# Nanobody substitutions against a transglycosylase SLT domain protein

The target was a transglycosylase SLT domain protein from an uncultured archaeon.

Target sequence: MKKLLFVIFMLCSAAAWAQDIYDNAELVTGCPAWILRGIAGTESGYNPAAVGDDGISVGMFQINERYHDERARKYGEYNPYNSEQAVLIAGYIMADNIRRLSDILDAIAAYRQGVTGVRKHGRTEWYVNKVYKYGVKKYHE

Starting nanobody (numbered sequentially, not by an antibody scheme): DVQLQASGGGSVQAGGSLRLSCVASQNLTDDNPMGWYRQVPGSQRERVALILNGKTYYAGSVEGRFTISRDNAKNSIYLQMNNLKPEDSAVYYCRAYSDRSYWGQGTQVTVSS

Predicted structure:
């Protein structure tokens, strides 16, 4: 009984170990993996070396480096050009958006606009549609 | 771990030039992003310049005046700062990305009017 449970635990750990970075980020942060895939596609076309906003938004998830020191204090030092690390940061940002907004589509838009921007101006529909397209439609095609 | 040593700061008159240097303790390649940040007291560090895969990026306030460059043989980046202005006065930090992000110690730049 204990040996069988130990083997099952080791096999489950190995299987979890083989999950993609989006599935792992969902397990760690609670943000649905399809949202993270959608953000990666929308923000950079899955390019870990992408640089936008004159060098301020970087990596596959276009992490805003203005907030790096604050995030590093909270989550540990990270490299936003490393997609395994960046997906966790994006997941934590999204988990906060989901907690603060009652509508998941608003939370997705807040990745681009911030929570305050969505509350003041409503969500950017083209952004949400593109996240859904990359995270659901293109992923399953 | 990567250690970064920044140097070349000092005091200059407005319109003058300085060149900052930053040496990394490990061999980094062009696909390891490196850059310069600056900080005035009471503010967060702000990006000044970034170099990645031979491409350079600048804050709008320094574009055309500052030039980042890289010498992989010396494990170094540089910041050539021309036509310096009093608002460029700050502590300048170099940064490198490898397994994680690393910061150098700052070097003070002071520009007098």
């Amino acid at each position: 009984m204990k040996k069988l449970l130990f083997v099952i635990f080791m096999l489950c750990s190995a299987a979890a170990w083989a999950q993609d970075i989006y599935d792992n980020a969902e397990l760690v942060t609670g943000c649905p993996a399809w949202i993270l895939r959608g953000i990666a596609g929308t923000e950079s076309g899955y390019n870990p070396a992408a640089v936008g906003d004159d060098g301020i938004s970087v990596g596959m998830f276009q992490i805003n480096e203005r907030y790096h020191d604050e995030r590093a204090r909270k989550y540990g030092e990270y490299n936003p050009y490393n997609s395994e690390q960046a997906v966790l940061i994006a997941g934590y940002i999204m988990a906060d958006n989901i907690r603060r907004l009652s509508d998941i589509l608003d939370a997705i838009a807040a990745y681009r606009q911030g929570v305050t921007g969505v509350r003041k101006h409503g969500r950017t529909e083209w952004y949400v549609n593109k996240v859904y397209k990359y995270g659901v439609k293109k992923y399953h095609e | 771990d990567v250690q970064l040593q920044a140097s070349g700061g000092g005091s200059v008159q407005a319109g003058g030039s300085l060149r900052l240097s930053c040496v990394a303790s490990q061999n980094l390649t062009d696909d390891n992003p490196m850059g310069w940040y600056r900080q005035v007291p009471g503010s967060q560090r702000e990006r000044v310049a970034l170099i990645l895969n031979g491409k350079t990026y600048y804050a709008g306030s320094v574009e055309g005046r500052f030039t980042i460059s890289r010498d992989n043989a010396k494990n170094s980046i540089y910041l050539q700062m021309n036509n310096l202005k009093p608002e460029d006065s700050a502590v300048y930090y170099c940064r490198a990305y490898s397994d994680r992000s690393y910061w150098g110690q700052g070097t003070q730049v002071t520009v007098s009017s």

The structures and binding outcomes here are all predictions, with no experimental measurements behind them.

## CDR2 and CDR3 at the target's loops

The first variant, Y58K in CDR2, left predicted affinity about the same. The binder's Tyr58 had only grazed the target's Asp54, and lysine did likewise. A positive charge near an aspartate can look attractive, but no salt bridge formed, perhaps because the position was too peripheral. The starting sequence remained the working design.

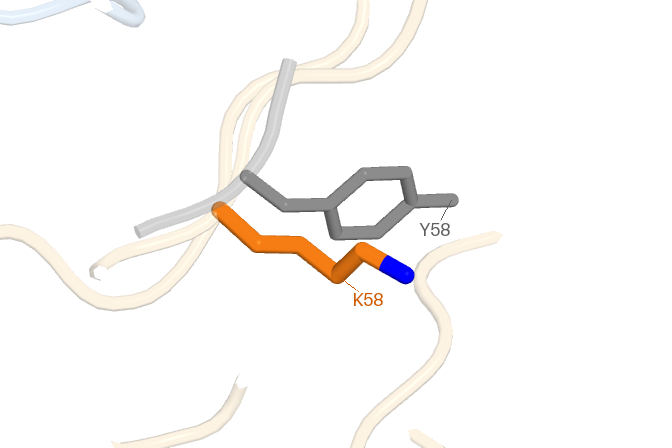
Close-up of Y58K, with the old side chain gray and the new one orange; target residues, blue in close-ups, are too distant to be drawn here. The close-ups each come from a single predicted structure, whose polar contacts are dashed; the discussion ignores those that don't recur across predictions.

With R100S in CDR3, predicted affinity was higher, and this variant became the working design. Arg100 had made only marginal contact with the target's Asn79 and Gln85. Serine kept those light contacts and also came just within reach of the target's Glu77. That difference hardly explains the gain, though a long, charged side chain with no strong partner may have cost more to accommodate than it returned.

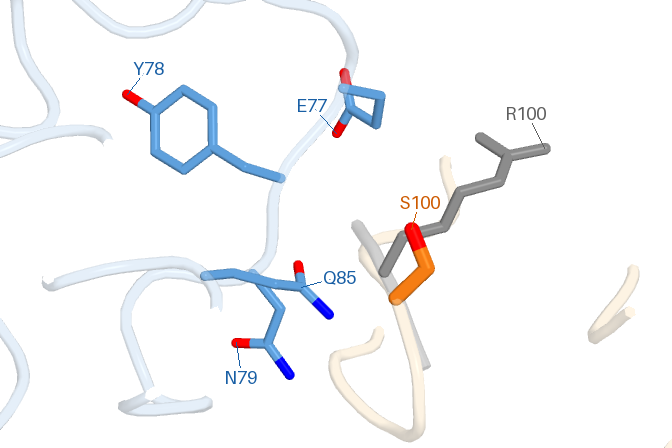
R100S, shown with the target's Glu77, Tyr78, Asn79 and Gln85.

Y97R, also in CDR3, was predicted to weaken binding severely. Tyr97 had hydrogen-bonded to the target's Glu65 while lying against its Asn79, Pro80 and Tyr81. With arginine, the nanobody could not be placed reliably, so there were no new contacts to interpret. Arginine could in principle pair with a glutamate, but it probably could not replace the broad packing surface of the aromatic ring.

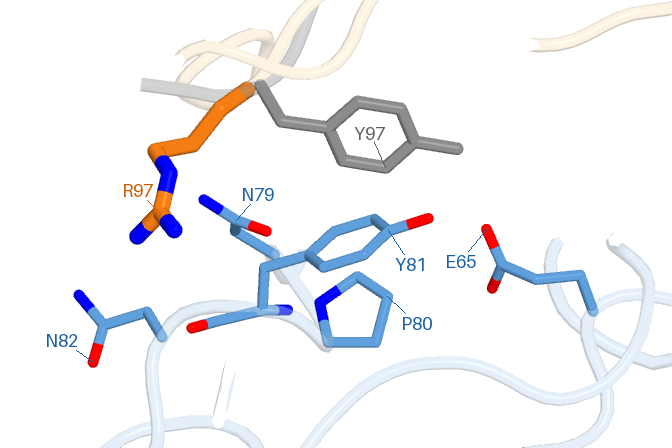
Y97R laid onto the earlier design's pose, with the target's Glu65, Asn79, Pro80, Tyr81 and Asn82.

One residue along, S98A was predicted to stabilize the complex and was carried forward with R100S. Serine and alanine each hydrogen-bonded to the target's Asn79 through the binder's backbone, so the hydroxyl was not needed for that bond. The unchanged contact leaves the gain unexplained; alanine may have suited the loop's bound shape better.

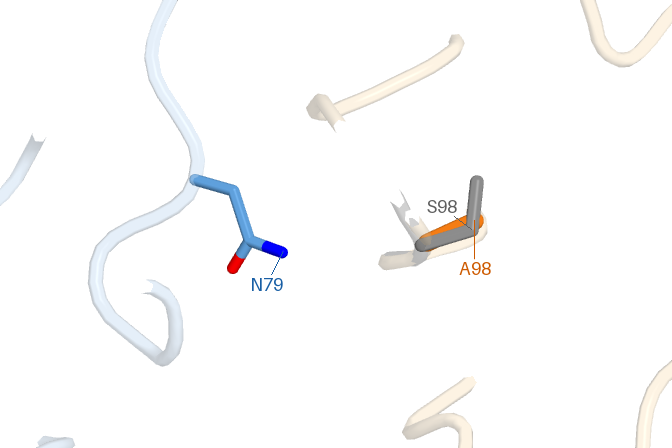
S98A beside the target's Asn79.

## Around the target's Val51 and Tyr81

The CDR2 substitution L50G was expected to hurt badly. Leu50 only brushed the target's Val51, Gly55 and Tyr81 in the working design, yet the glycine variant gave no trustworthy model of the complex. Such light contacts do not account for so large a loss. Glycine removes the side chain and frees the backbone, so the leucine may have been supporting the nanobody's own binding surface.

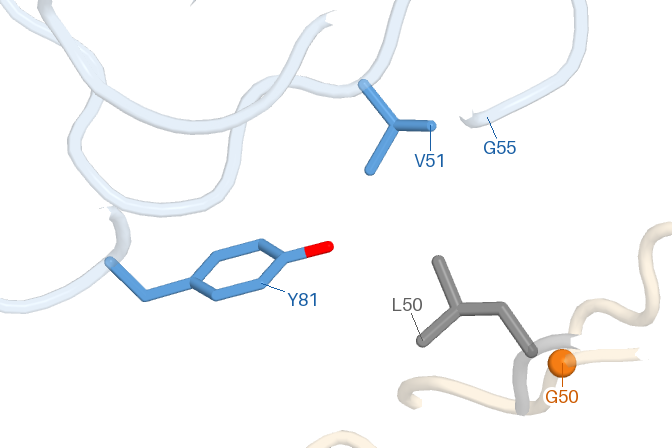
L50G, with Val51, Gly55 and Tyr81 of the target.

In CDR1, P33M gave a far lower predicted affinity. Pro33 had rested against the target's Tyr81, and with methionine the binding orientation became uncertain. Proline's compact ring often sits well on an aromatic face, an arrangement that a long, flexible side chain probably could not reproduce.

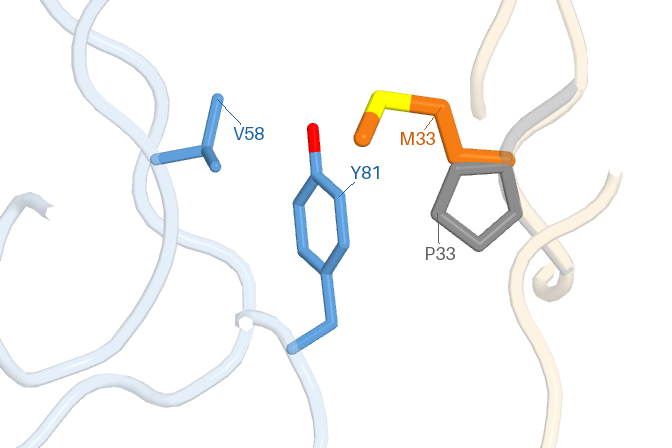
P33M laid onto the earlier design's pose, near the target's Val58 and Tyr81.

Back in CDR2, L52T was predicted to strengthen binding, and it joined S98A and R100S in the working design. Leu52 had made glancing contact with the target's Ala49, Val51 and Tyr81, of which threonine retained only Val51. The binder's framework residue Glu63 also ended up near the target's Asp54, a normally unfavorable meeting of like charges. These contacts do not explain the improvement, although a smaller, more polar residue may have fitted this loosely packed spot more comfortably.

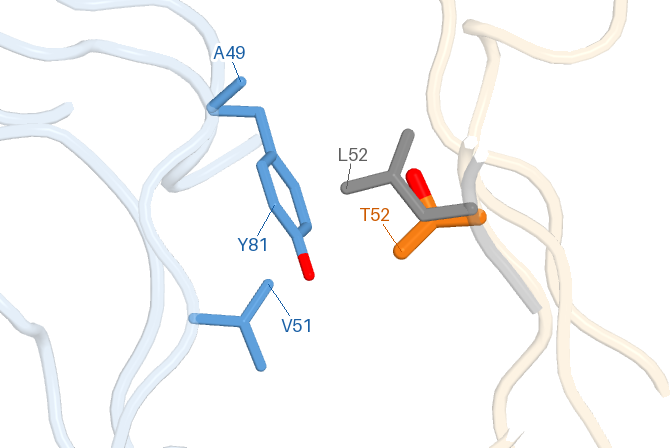
L52T, with the target's Ala49, Val51 and Tyr81.

## CDR3 beside the target's Glu77 and Asn79

S100R, which restored the original arginine, was predicted to destabilize the complex greatly. The arginine still skimmed the target's Asn79 and Gln85 but gave up serine's faint contact with Glu77. Elsewhere, the binder's Gln44 lost its hydrogen bond to the backbone of the target's Glu70, suggesting that the larger residue altered how the nanobody sat. Serine, now favored over arginine in two sequence backgrounds, stayed.

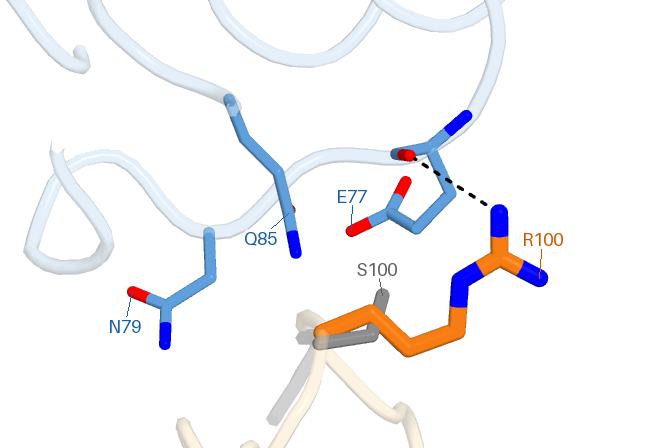
S100R, shown with Glu77, Asn79 and Gln85 of the target.

Predicted affinity was also much lower with the neighboring substitution S101Y. Ser101 had hydrogen-bonded to the target's Glu77 and fitted closely against that residue and Asn79. No dependable bound arrangement emerged for tyrosine. Although it also carries a hydroxyl, it holds that group much farther from the backbone, on a ring that was probably too large for the space.

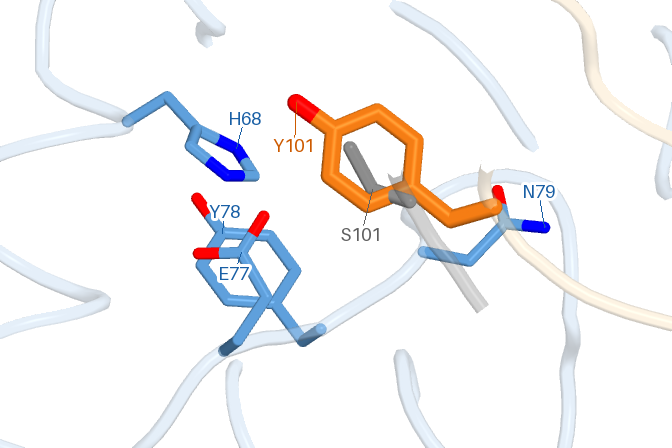
S101Y, with the target's His68, Glu77, Tyr78 and Asn79.

## The CDR2 and CDR1 side of the interface

Y57K in CDR2 was predicted to weaken binding sharply. Tyr57 had lain across the target's Val51, Asp54 and Gly55, whereas the lysine variant could not be positioned with confidence. Lysine offered a charge complementary to Asp54, but this target loop appeared to favor a flat ring covering it.

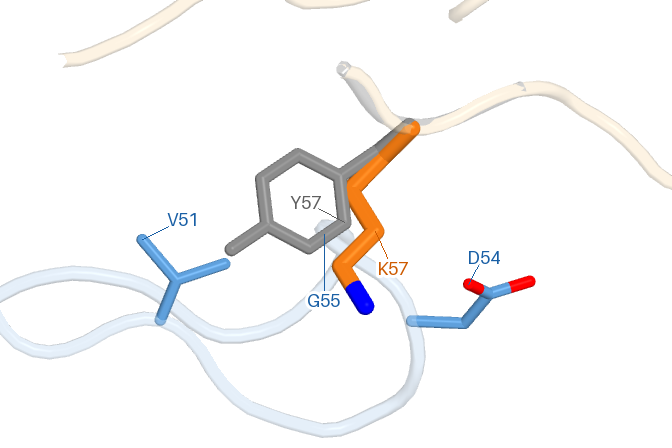
Y57K laid onto the earlier design's pose, with the target's Val51, Asp54 and Gly55.

P33F put an aromatic ring into CDR1 and was expected to hurt a great deal. Proline's close fit against the target's Tyr81 gave way to a complex too uncertain to interpret. Aromatic rings can stack when they have room and the right geometry, and phenylalanine may have lacked either here.

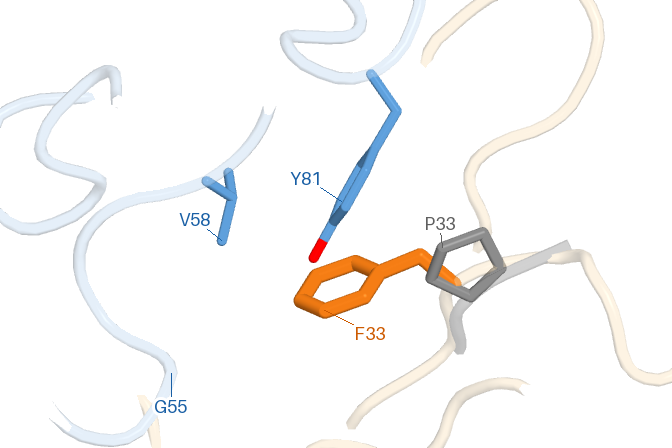
P33F laid onto the earlier design's pose, with the target's Gly55, Val58 and Tyr81.

The still larger P33W likewise gave a far lower predicted affinity. Again there was no reliable model to show what replaced proline's contact with the target's Tyr81. Taken with methionine and phenylalanine, tryptophan pointed to limited space at this position, a need for proline's fixed backbone, or both.

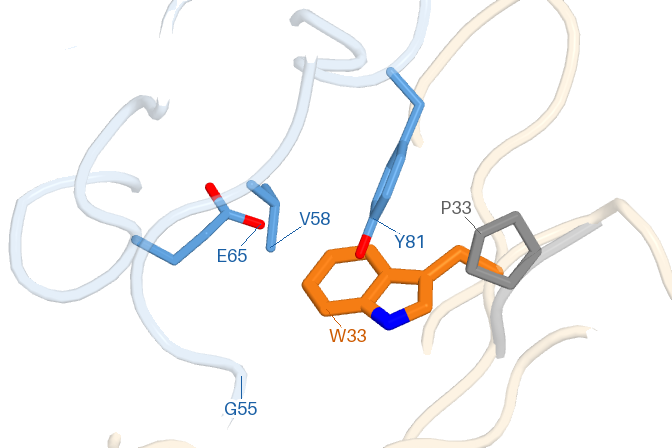
P33W laid onto the earlier design's pose, with the target's Gly55, Val58, Glu65 and Tyr81.

## Backbone and side-chain contacts across the CDRs

A98G in CDR3 was predicted to weaken binding. Glycine kept the backbone hydrogen bond to the target's Asn79, just as serine and alanine had, so that bond could not distinguish the three. Glycine's extra flexibility may have made the loop more costly to order, while alanine restrained it without adding serine's polar group.

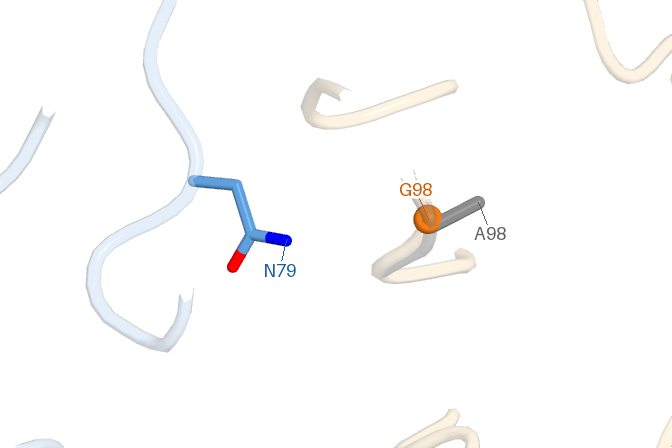
A98G next to the target's Asn79.

With Y57R in CDR2, the complex was predicted to be much less stable. Tyrosine had covered the target's Val51, Asp54 and Gly55, and the arginine variant had no well-defined placement. Lysine and arginine had now fared alike, supporting the inference that the ring's shape mattered more than a positive charge near Asp54.

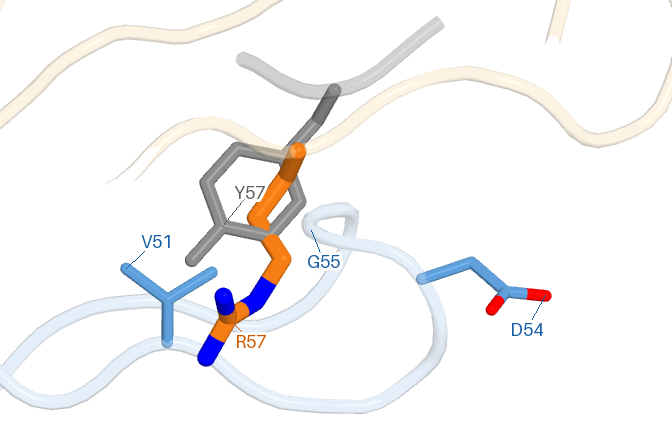
Y57R, with Val51, Asp54 and Gly55 of the target.

The CDR3 substitution R95N lowered predicted affinity steeply. Arg95 had formed salt bridges with the target's Glu65 and Glu77, and it both hydrogen-bonded to and leaned against the target's His68. With asparagine, the binding mode was unresolved. Being short and neutral, asparagine presumably could neither span this acidic patch nor balance its charge.

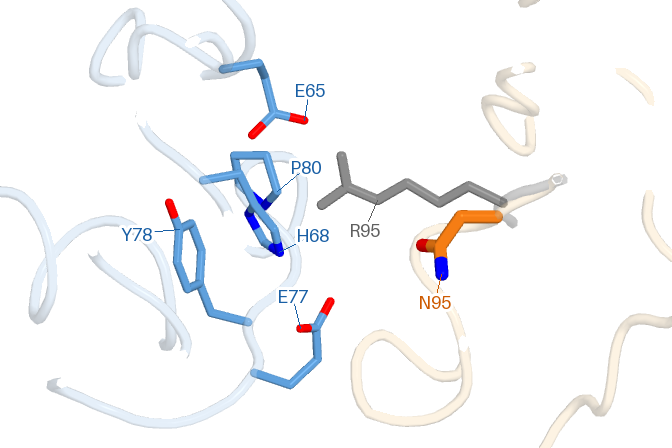
R95N laid onto the earlier design's pose, with the target's Glu65, His68, Glu77, Tyr78 and Pro80.

P33V in CDR1 was expected to hurt, though less than the bulkier replacements there. Valine preserved proline's packing against the target's Tyr81. However, the binder's Arg47 lost its hydrogen bond to the backbone of the target's Gly55, and the binder's Tyr97 lost its bond to the target's Glu65. A size close to proline's seemed enough for the local contact, while proline's particular shape may have kept other parts of the interface aligned.

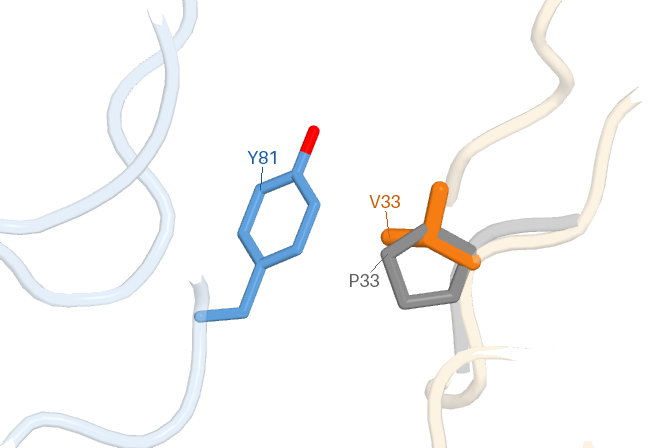
P33V beside the target's Tyr81.

T52R in CDR2 was predicted to weaken binding by a wide margin. Threonine had lightly touched the target's Val51, whereas arginine settled against the target's Ala49, and the binder's Glu63 no longer sat near the target's Asp54. Those changes look favorable, so the contacts do not explain the loss. With threonine favored over both leucine and arginine, the position may simply have preferred a small side chain.

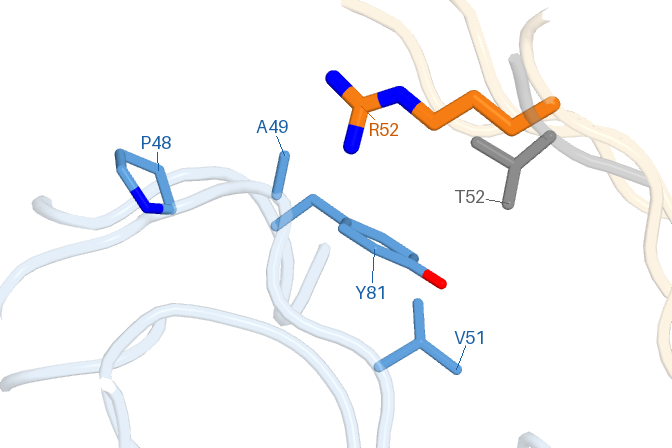
T52R, with the target's Pro48, Ala49, Val51 and Tyr81.

## The whole interface

The best design carried L52T, S98A and R100S. Its predicted affinity was far higher than that of the starting nanobody, and its interface was modelled with confidence.

Final sequence: DVQLQASGGGSVQAGGSLRLSCVASQNLTDDNPMGWYRQVPGSQRERVALITNGKTYYAGSVEGRFTISRDNAKNSIYLQMNNLKPEDSAVYYCRAYADSSYWGQGTQVTVSS

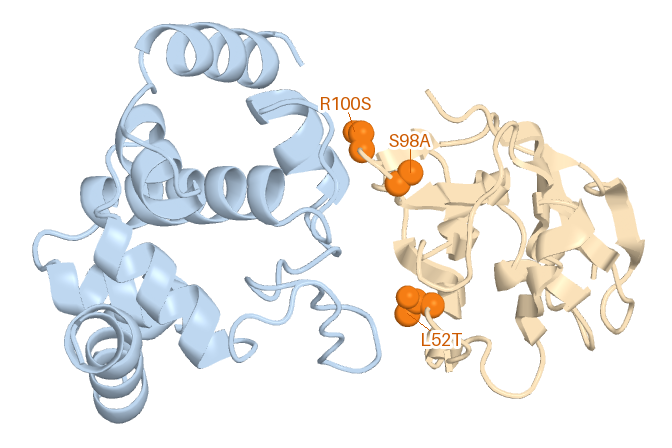
The whole final complex, with the target pale blue, the binder pale orange and the side chains that differ from the start as orange spheres.

The predictions favored a binder anchored by CDR3. That meant a long, positive Arg95 for the target's Glu65, His68 and Glu77, an aromatic Tyr97 bonding to Glu65 and covering Asn79 through Tyr81, and a small, hydrogen-bonding Ser101 beside Glu77. Outside CDR3, they favored compact, rigid Pro33 against the target's Tyr81 and the ring of Tyr57 over the target's Val51, Asp54 and Gly55, with the binder's Leu50 retained despite its light contacts.

Other binder residues contributed contacts in the final model but were never varied. Arg45 formed a salt bridge with the target's Asp69, Gln44 and Arg47 hydrogen-bonded to the target's backbone, and Trp103 bonded to its Glu77. The backbone of Asp99 reached the target's Asn82 and Gln85.

The predicted gains all came from smaller side chains at binder positions where the side chain made little contact: threonine at 52, alanine at 98 and serine at 100. The predictions argued against trimming to glycine at 50 or 98, adding bulk at 33, 52, 100 or 101, replacing Arg95 with a short neutral residue, and trading Tyr57 or Tyr97 for a positive charge, even with an acidic target residue close by.